Mutational analysis of a minibinder against a Deinococcus DUF3108 protein

The target was a DUF3108 domain-containing protein from Deinococcus, possibly represented here by a single domain. The site was built mainly from β-strands and their connecting loops, and the binder was a 63-residue design with two helices.

Target sequence: MYAAPEAFTLTLTLGGRYAGEQSWAIHPERSAVVARVQTDFGGVLPEIRRVQTSRLHPRQHTSLGYAEGDGRGRASFEVNFDRRAGTVTLRQGRDEASAPLTTDYQDPVSLLLWLRAQVAQATPEDGGDPATPERTHAQLTGGRVLIQRLPDQEIAGVPCSGFYLRPGSAYVFVEQAAPWRLMRLIQPTDFGPVEANVSAAPGRRTAPAGAPERRRRRA

Starting binder: MSVKYTKKQLKLQLRAMASSQLLGSSADNLKSEAGKKFLKEYIEQEENEENKKTAKEILEEAK

Predicted starting complex, target first:
């Protein structure tokens, strides 16, 4: 997984109404997989941009570091998983904290990419259901995210493995065959549950696919 | 065996975990309805009793 550059877009909805776009760009580097997720909320939601980045261990898909912000200036939140120092260092605005690095960690982006890879690795050759655990977990800062396998679901005629994540009450659906797309994400927000679905065609304000940066936004 | 966090450390970590939602303000995310729901779920799941107690204090402050 993640041996070649990959990009894709999801369309956001709130109550079935257009609510923006989310673009993913994933590429390998010498010592990491790098992912950038840009979410452009809009439509029935306020126009807000969120940019999340993750560096993943190239084979384990555990987090090496994570940042999020609005894409302008310094990220509003950063975490680094420093195995040499044995520390997790966090910054949110001007607030900083450190904690012991006790195990392998995920961040919000690496968690989804790790879960996707778990489905791919566990998929039987005969096209049967992936052999993913009914219950598992991942370690994030502050605690664990519990992951519950859901009954399989077809999305647009595509068989998917479903997962429910807590805390956060998120749903994740992964295609059961190559290319194992992130088909649907559902997360509660202050505006209600926002659903992201793999785009069939570009929506309004769609970011360009295939690149970690936006060339047309440069002067 | 479980890591014990100071209240400041736990607040920062929980704000960071909650801000990973698709929509949410990191500035006051633990005070929002989504953030308070996140805190309640965290408290139900957290096995470390000291962290659980600290998270309950954070939830009371967010009300």
């Amino acid at each position: 997984m993640y041996a070649a550059p990959e990009a894709f877009t999801l369309t956001l909805t709130l109550g079935g109404r257009y609510a923006g776009e989310q673009s993913w760009a994933i590429h390998p580097e010498r010592s990491a997989v790098v992912a950038r997720v840009q979410t452009d909320f809009g439509g029935v939601l306020p126009e807000i941009r969120r940019v999340q980045t993750s560096r993943l261990h190239p084979r384990q898909h555990t987090s090496l570091g994570y940042a999020e912000g609005d894409g302008r200036g310094r990220a509003s939140f950063e975490v680094n998983f420093d195995r040499r120092a044995g520390t997790v260092t966090l910054r949110q605005g001007r607030d900083e904290a450190s904690a012991p690095l006790t195990t392998d960690y995920q961040d919000p982006v690496s968690l989804l990419l790790w879960l996707r890879a778990q489905v791919a690795q566990a998929t039987p050759e005969d096209g049967g259901d992936p052999a993913t655990p009914e219950r598992t977990h991942a370690q994030l800062t502050g605690g664990r995210v519990l992951i519950q396998r859901l009954p399989d679901q077809e999305i647009a005629g595509v068989p998917c493995s479903g997962f429910y994540l807590r805390p956060g009450s998120a749903y994740v659906f992964v295609e059961q065959a190559a290319p194992w797309r992130l088909m649907r994400l559902i997360q509660p927000t202050d505006f209600g549950p926002v659903e992201a679905n793999v785009s069939a065609a570009p929506g309004r304000r769609t970011a360009p696919a295939g690149a970690p940066e936006r060339r047309r936004r440069r002067a | 065996m479980s890591v014990k966090y100071t209240k400041k450390q736990l607040k920062l970590q929980l704000r960071a975990m909650a801000s990973s939602q698709l929509l949410g303000s990191s500035a006051d995310n633990l005070k929002s309805e989504a953030g308070k729901k996140f805190l309640k779920e965290y408290i139900e799941q957290e096995e470390n009793e000291e962290n659980k107690k600290t998270a309950k204090e954070i939830l009371e402050e967010a009300k």

At the outset, the binder's first helix lay along target Phe77, Leu90 and Asp95 to Ser98, while its second lay against target Arg166 to Ser169 and Asp190. All structures and outcomes were computed, with variants judged by a model's score for the predicted interface rather than by experiment. Each variant was made from the running best and compared with it. Mutations always refer to the binder.

(1) Q9N came out far ahead in the prediction and became the running best. Like the glutamine, the shorter Asn9 in the binder's first helix touched target Ala97 and hydrogen-bonded to the backbone of Ser98. Elsewhere, binder Arg15 gained a salt bridge with target Glu68. The shorter amide may have let the helix settle better, although its own contacts did not explain the gain.

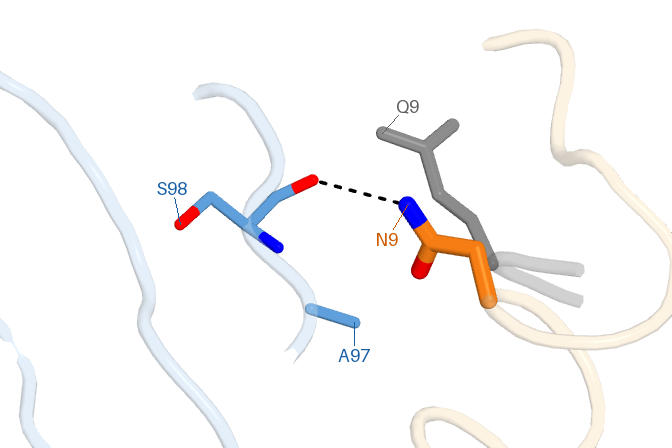
Q9N beside target Ala97 and Ser98, with the old side chain gray, the new one orange and target residues blue. Here and below, any dashes link polar atoms that lie close in one sampled model; a bond that most other predictions lack is treated as absent in the text.

(2) Q13H with E46V scored about level and was not kept. Binder His13 still lay against target Leu90 and hydrogen-bonded to Thr141. Loop position 46 had only grazed the target, so its glutamate had little to lose.

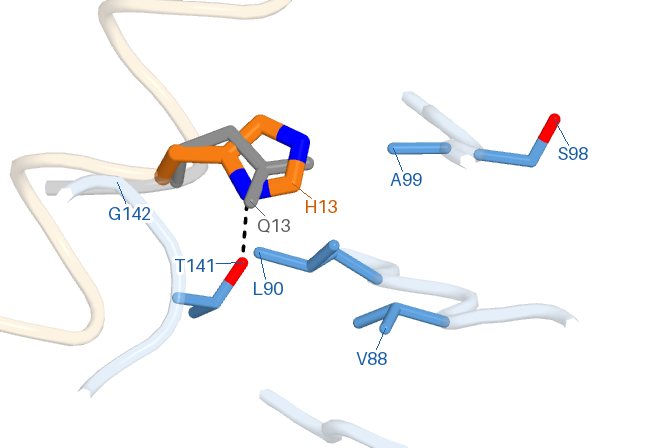
Q13H with target Leu90, Thr141 and Gly142.

(3) The combination of E33D and A34I was far inferior by the score. Both second-helix positions kept their backbone hydrogen bonds with target Asp190, and the isoleucine reached more of that loop. However, the new aspartate sat close to Asp190, so repulsion or crowding may have outweighed the added contact.

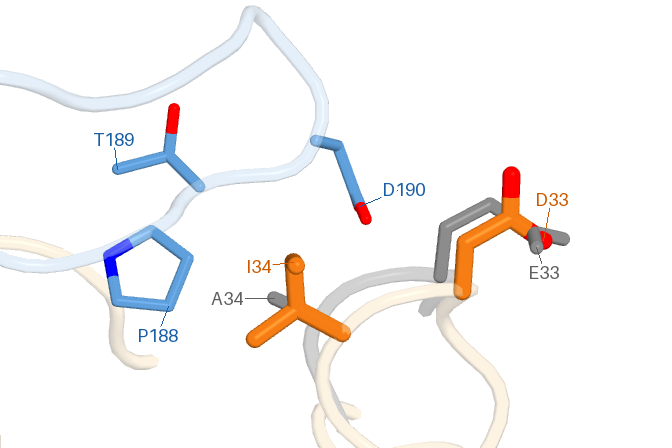
A34I and E33D beside target Pro188, Thr189 and Asp190.

(4) A27G and Y42K together fell far behind, and the model could no longer place the binder reliably. Binder Ala27 had been marginal, whereas Tyr42 had rested on target Gly142 and Pro167 and hydrogen-bonded to the glycine's backbone. Losing this ring was the likelier cause, though it was not tested alone.

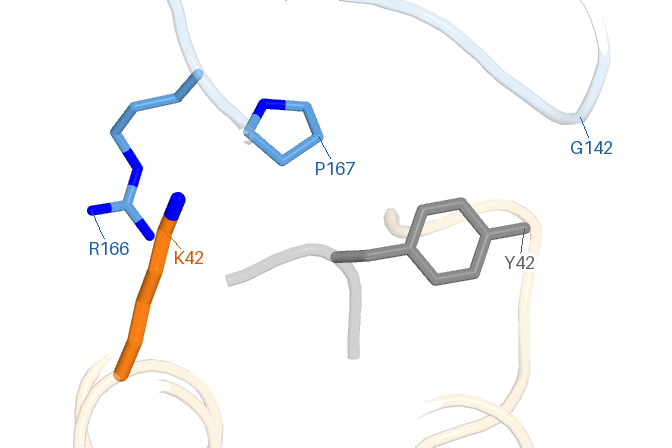
Y42K, laid onto the earlier pose, with target Gly142, Arg166 and Pro167.

(5) S26H with A27Y left the prediction essentially unchanged and was set aside. In the binder's central loop, position 26 had no stable contact before or after, and the new tyrosine met target Gln92 without evident benefit.

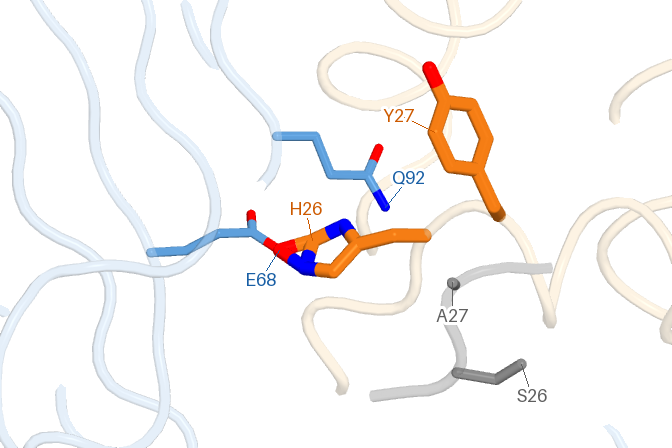
S26H and A27Y near target Glu68 and Gln92, with the old binder laid onto the new pose.

(6) With A16G and F38L, the design came out far behind. Glycine largely gave up the contact of binder Ala16 with target Phe77 and may also have loosened the first helix. Leucine still reached target Pro167, but binder Tyr42 lost its hold on that proline and on the Gly142 backbone. Either mutation could have been responsible.

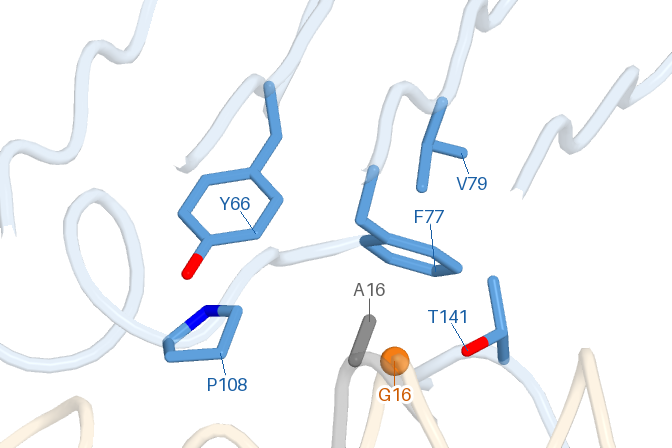
A16G with target Tyr66, Phe77, Pro108 and Thr141.

(7) K8R plus L23V proved far inferior by the score. Arginine preserved the salt bridge from binder Lys8 to target Asp95, but not the accompanying packing. In the binder's loop, valine exchanged the leucine's contacts with target Phe41 and Phe191 for a backbone hydrogen bond to Gln187. The two effects could not be separated.

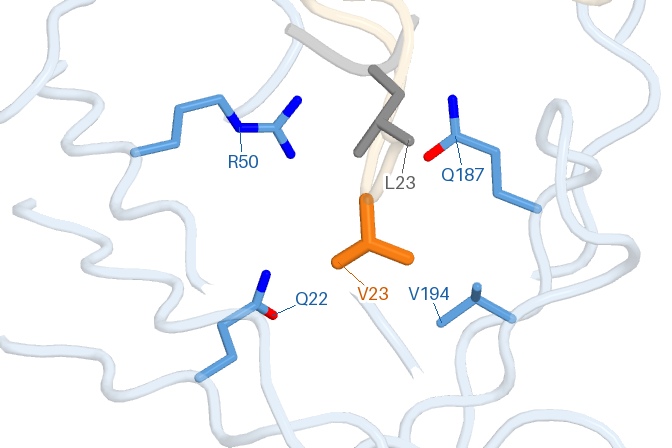
L23V near target Arg50, Gln187 and Val194, with the old binder laid onto the new pose.

(8) L12V and L22D put the design far behind in the prediction. Binder Leu12 had spanned target Leu90, Gln92 and Asp95 to Ala97. Valine reached only target Phe77 and Gln92, and was probably too short for this broad patch. The new aspartate also lost the backbone hydrogen bond between binder position 22 and target Arg50.

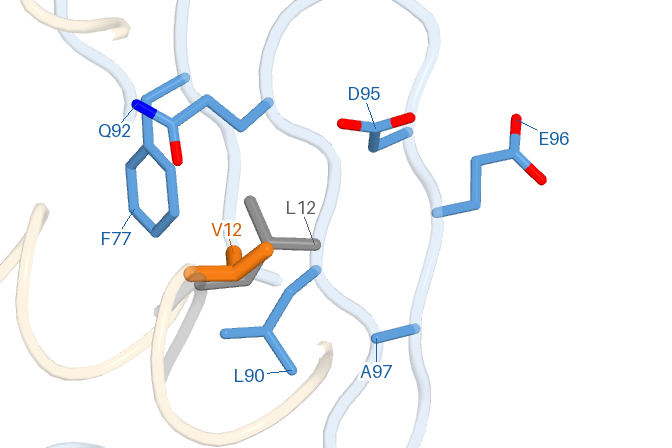
L12V with target Phe77, Leu90, Gln92 and Asp95 to Ala97.

(9) Q21V with L23G was superior by the score and replaced the running best. At the end of the binder's first helix, Gln21 had touched target Gly168 and Pro188, whereas valine settled against the hydrophobic target residues Trp24, Val109 and Leu112. Glycine gave up the contacts with target Phe41 and Phe191, showing that they were dispensable here. Its flexibility may have helped the valine find its seat.

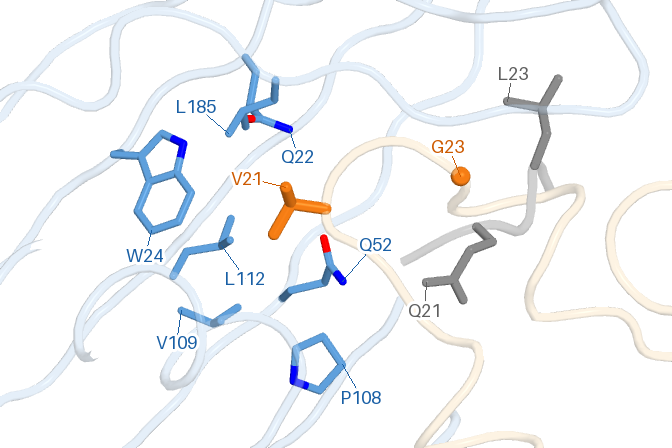
Q21V and L23G near target Trp24, Val109 and Leu112, with the old binder laid onto the new pose.

(10) L12F made no appreciable difference and was not retained. The ring covered the same target patch as the leucine and added Arg91, suggesting that the surface accepted either large hydrophobic side chain.

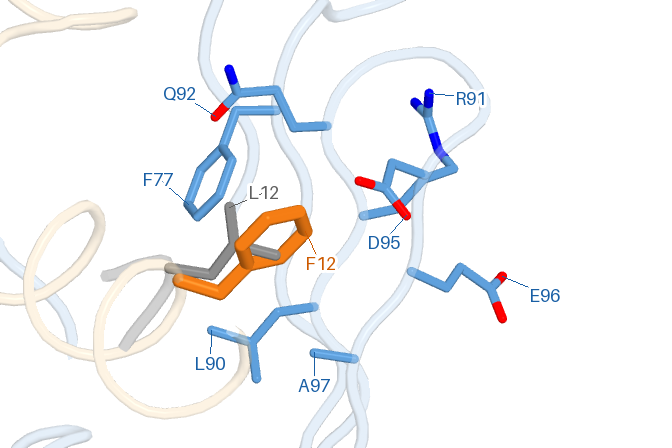
L12F against target Leu90, Arg91, Gln92 and Asp95 to Ala97.

(11) A variant carrying L12G and L22M came out far behind. Methionine kept the leucine's contacts with target Leu185 to Gln187 and added Val194. Glycine, by contrast, vacated most of the patch around target Leu90, and binder Asn9 lost its contacts with target Ala97 and Ser98. Lost bulk at binder position 12 was the more plausible cause.

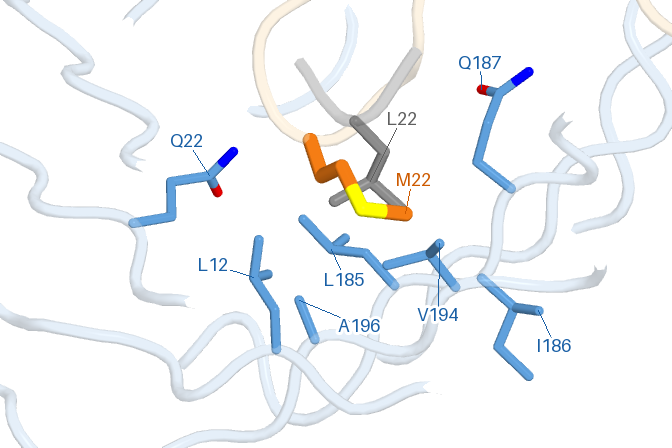
L22M with target Leu185, Ile186, Gln187 and Val194.

(12) S20G tied, roughly, with the running best, which stayed in place. Binder position 20 lost its contacts with target Gln187 but kept backbone hydrogen bonds to Arg50 and Gln52. The serine hydroxyl therefore appeared unnecessary.

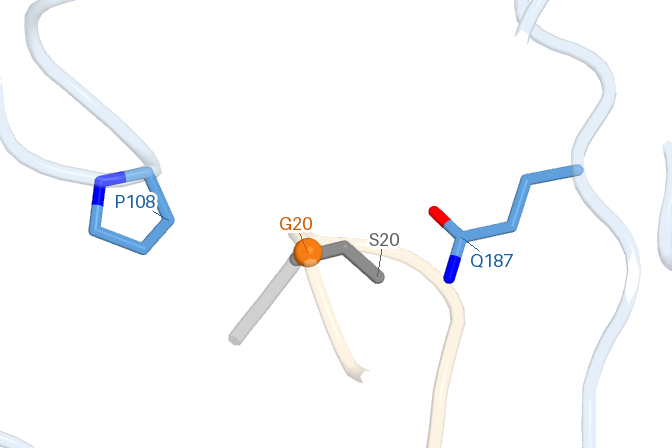
S20G beside target Pro108 and Gln187.

(13) Q13H, this time with Q45M, was inferior by the score. Methionine in the binder's second helix still lay on target Leu146, Arg166 and Pro167, but could not reproduce the glutamine's hydrogen bonds to Arg144 and Arg166. The earlier tolerance of Q13H pointed toward Q45M, although histidine here also lost a bond to the target Gly142 backbone.

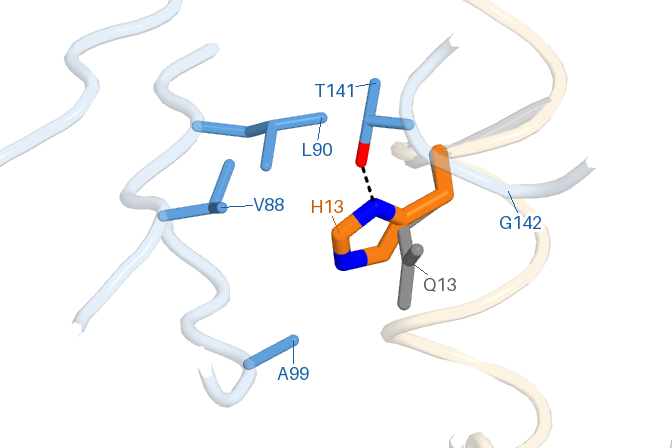
Q13H with target Val88, Leu90, Thr141 and Gly142.

(14) Pairing L12F with M17L left the design behind in the prediction. Since L12F alone had been neutral, M17L was the probable cause. The branched leucine kept target Leu140 and Gly143 but missed Arg144, Val145 and Pro167, which the longer, flexible methionine had reached from the binder's first helix.

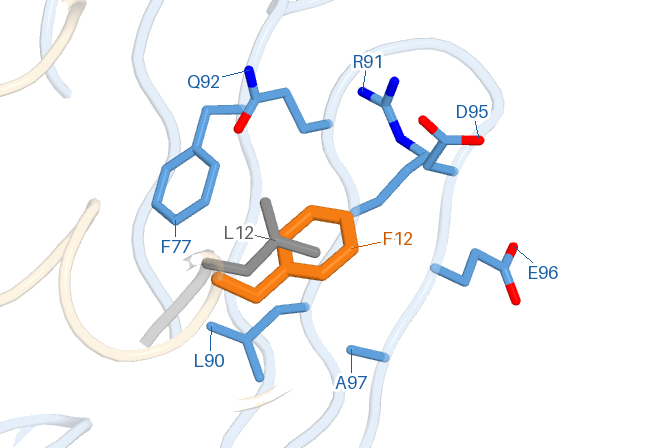
L12F with target Phe77, Leu90 and Asp95 to Ala97.

(15) Q13A with S20Y was far inferior, and the predicted pose shifted. Alanine lost the hydrogen bonds from binder Gln13 to target Thr141 and Gly142, while tyrosine kept only the serine's packing against target Gln187. A ring may have been too large at binder position 20, but the lost bonds could also have contributed.

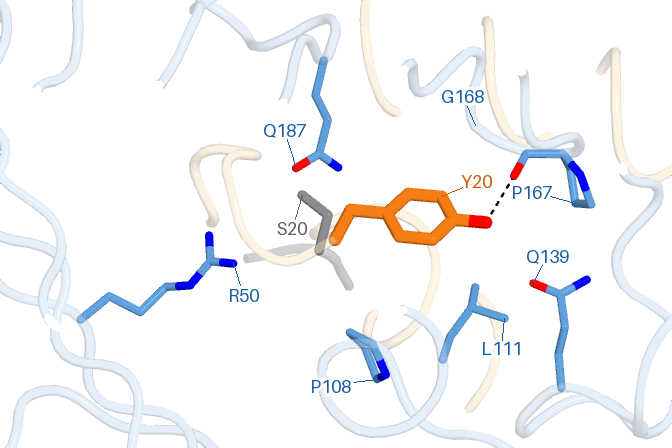
S20Y among target Arg50, Pro108, Leu111 and Gln187.

(16) The score hardly moved for S26Q with E44D, and neither was kept. Glutamine dropped the hydrogen bond that binder Ser26 now made to the target Asp190 backbone. Aspartate, though shorter than glutamate, maintained the second helix's salt bridge with target Arg166.

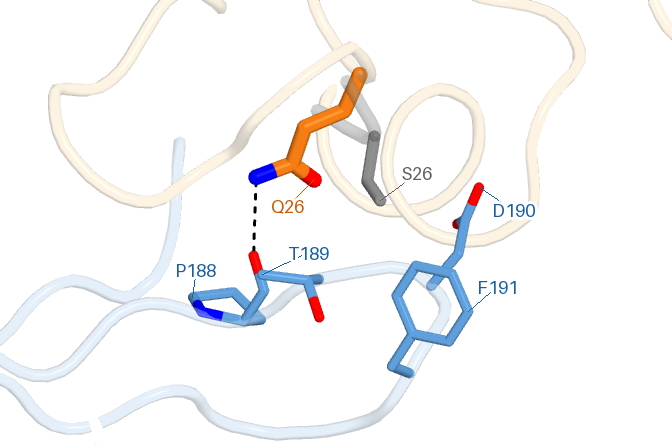
S26Q near target Thr189, Asp190 and Phe191.

(17) Y5E and S25M came out far behind, with no dependable binding pose. Binder Tyr5 had rested on target Ala99, whereas Ser25 had only brushed target Arg50. Replacing the ring with a charge may have removed an anchor, though the methionine could equally have disturbed the binder's loop.

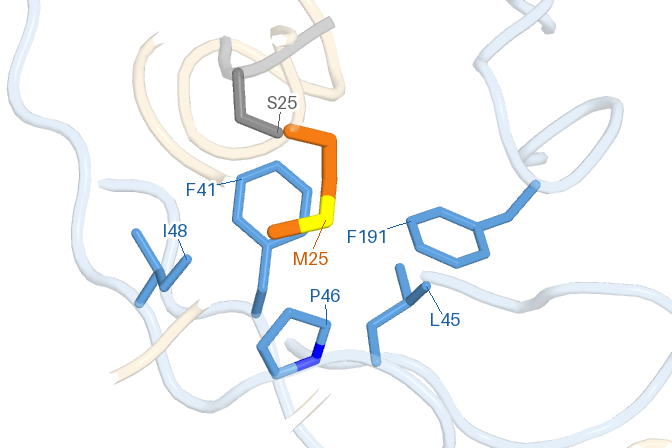
S25M with target Phe41, Leu45, Ile48 and Phe191.

(18) S20A with E33K came out ahead in the prediction and was carried forward. The helix-favoring alanine traded the serine's bonds to target Arg50 and Gln52 for packing on Pro108 and a backbone bond to Gln187, while binder Val21 moved toward target Leu165 and Gly168. Lysine kept the backbone bond to target Asp190 and removed a negative charge near it, although no salt bridge appeared. Either mutation may have supplied the gain.

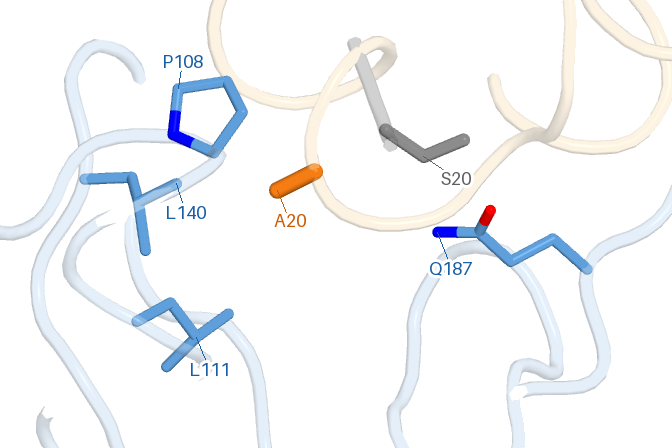
S20A with target Pro108, Leu111, Leu140 and Gln187.

Variant 18 was the best overall, combining Q9N, S20A, Q21V, L23G and E33K. It was far superior to the starting design by the score, and its interface was predicted with confidence.

Final binder: MSVKYTKKNLKLQLRAMASAVLGGSSADNLKSKAGKKFLKEYIEQEENEENKKTAKEILEEAK

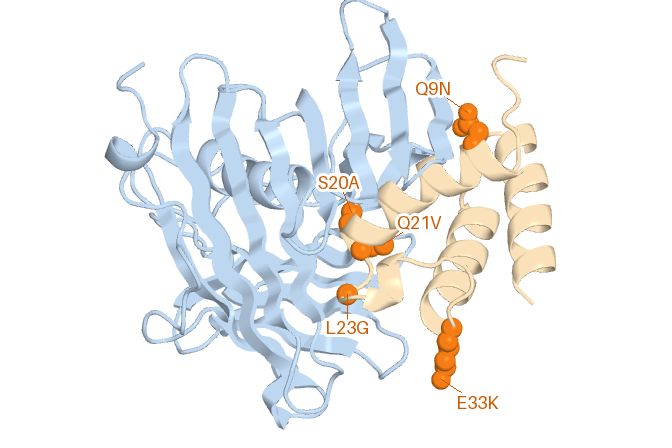
The final complex, with the target pale blue, the binder pale orange and the side chains that differ from the start as orange spheres.

Overall, the predictions favored a first helix with asparagine at binder position 9 beside target Ser98, leucine or phenylalanine at 12 over target Leu90, a hydrogen-bonding residue at 13 near target Thr141, and methionine at 17 reaching target Val145 and Pro167. Toward its end, they favored small residues at binder positions 16 and 20, then valine at 21 paired with glycine at 23. In the second helix, binder Phe38, Tyr42 and Gln45 covered target Pro167, with the latter two bonding to nearby backbone, and lysine at 33 accompanied a gain near target Asp190. The changes to avoid, inferred mostly from paired mutations, were shrinking binder position 12, adding bulk at 20 or 34, placing aspartate at 22 or 33, and exchanging Tyr5 or Tyr42 for a charged residue.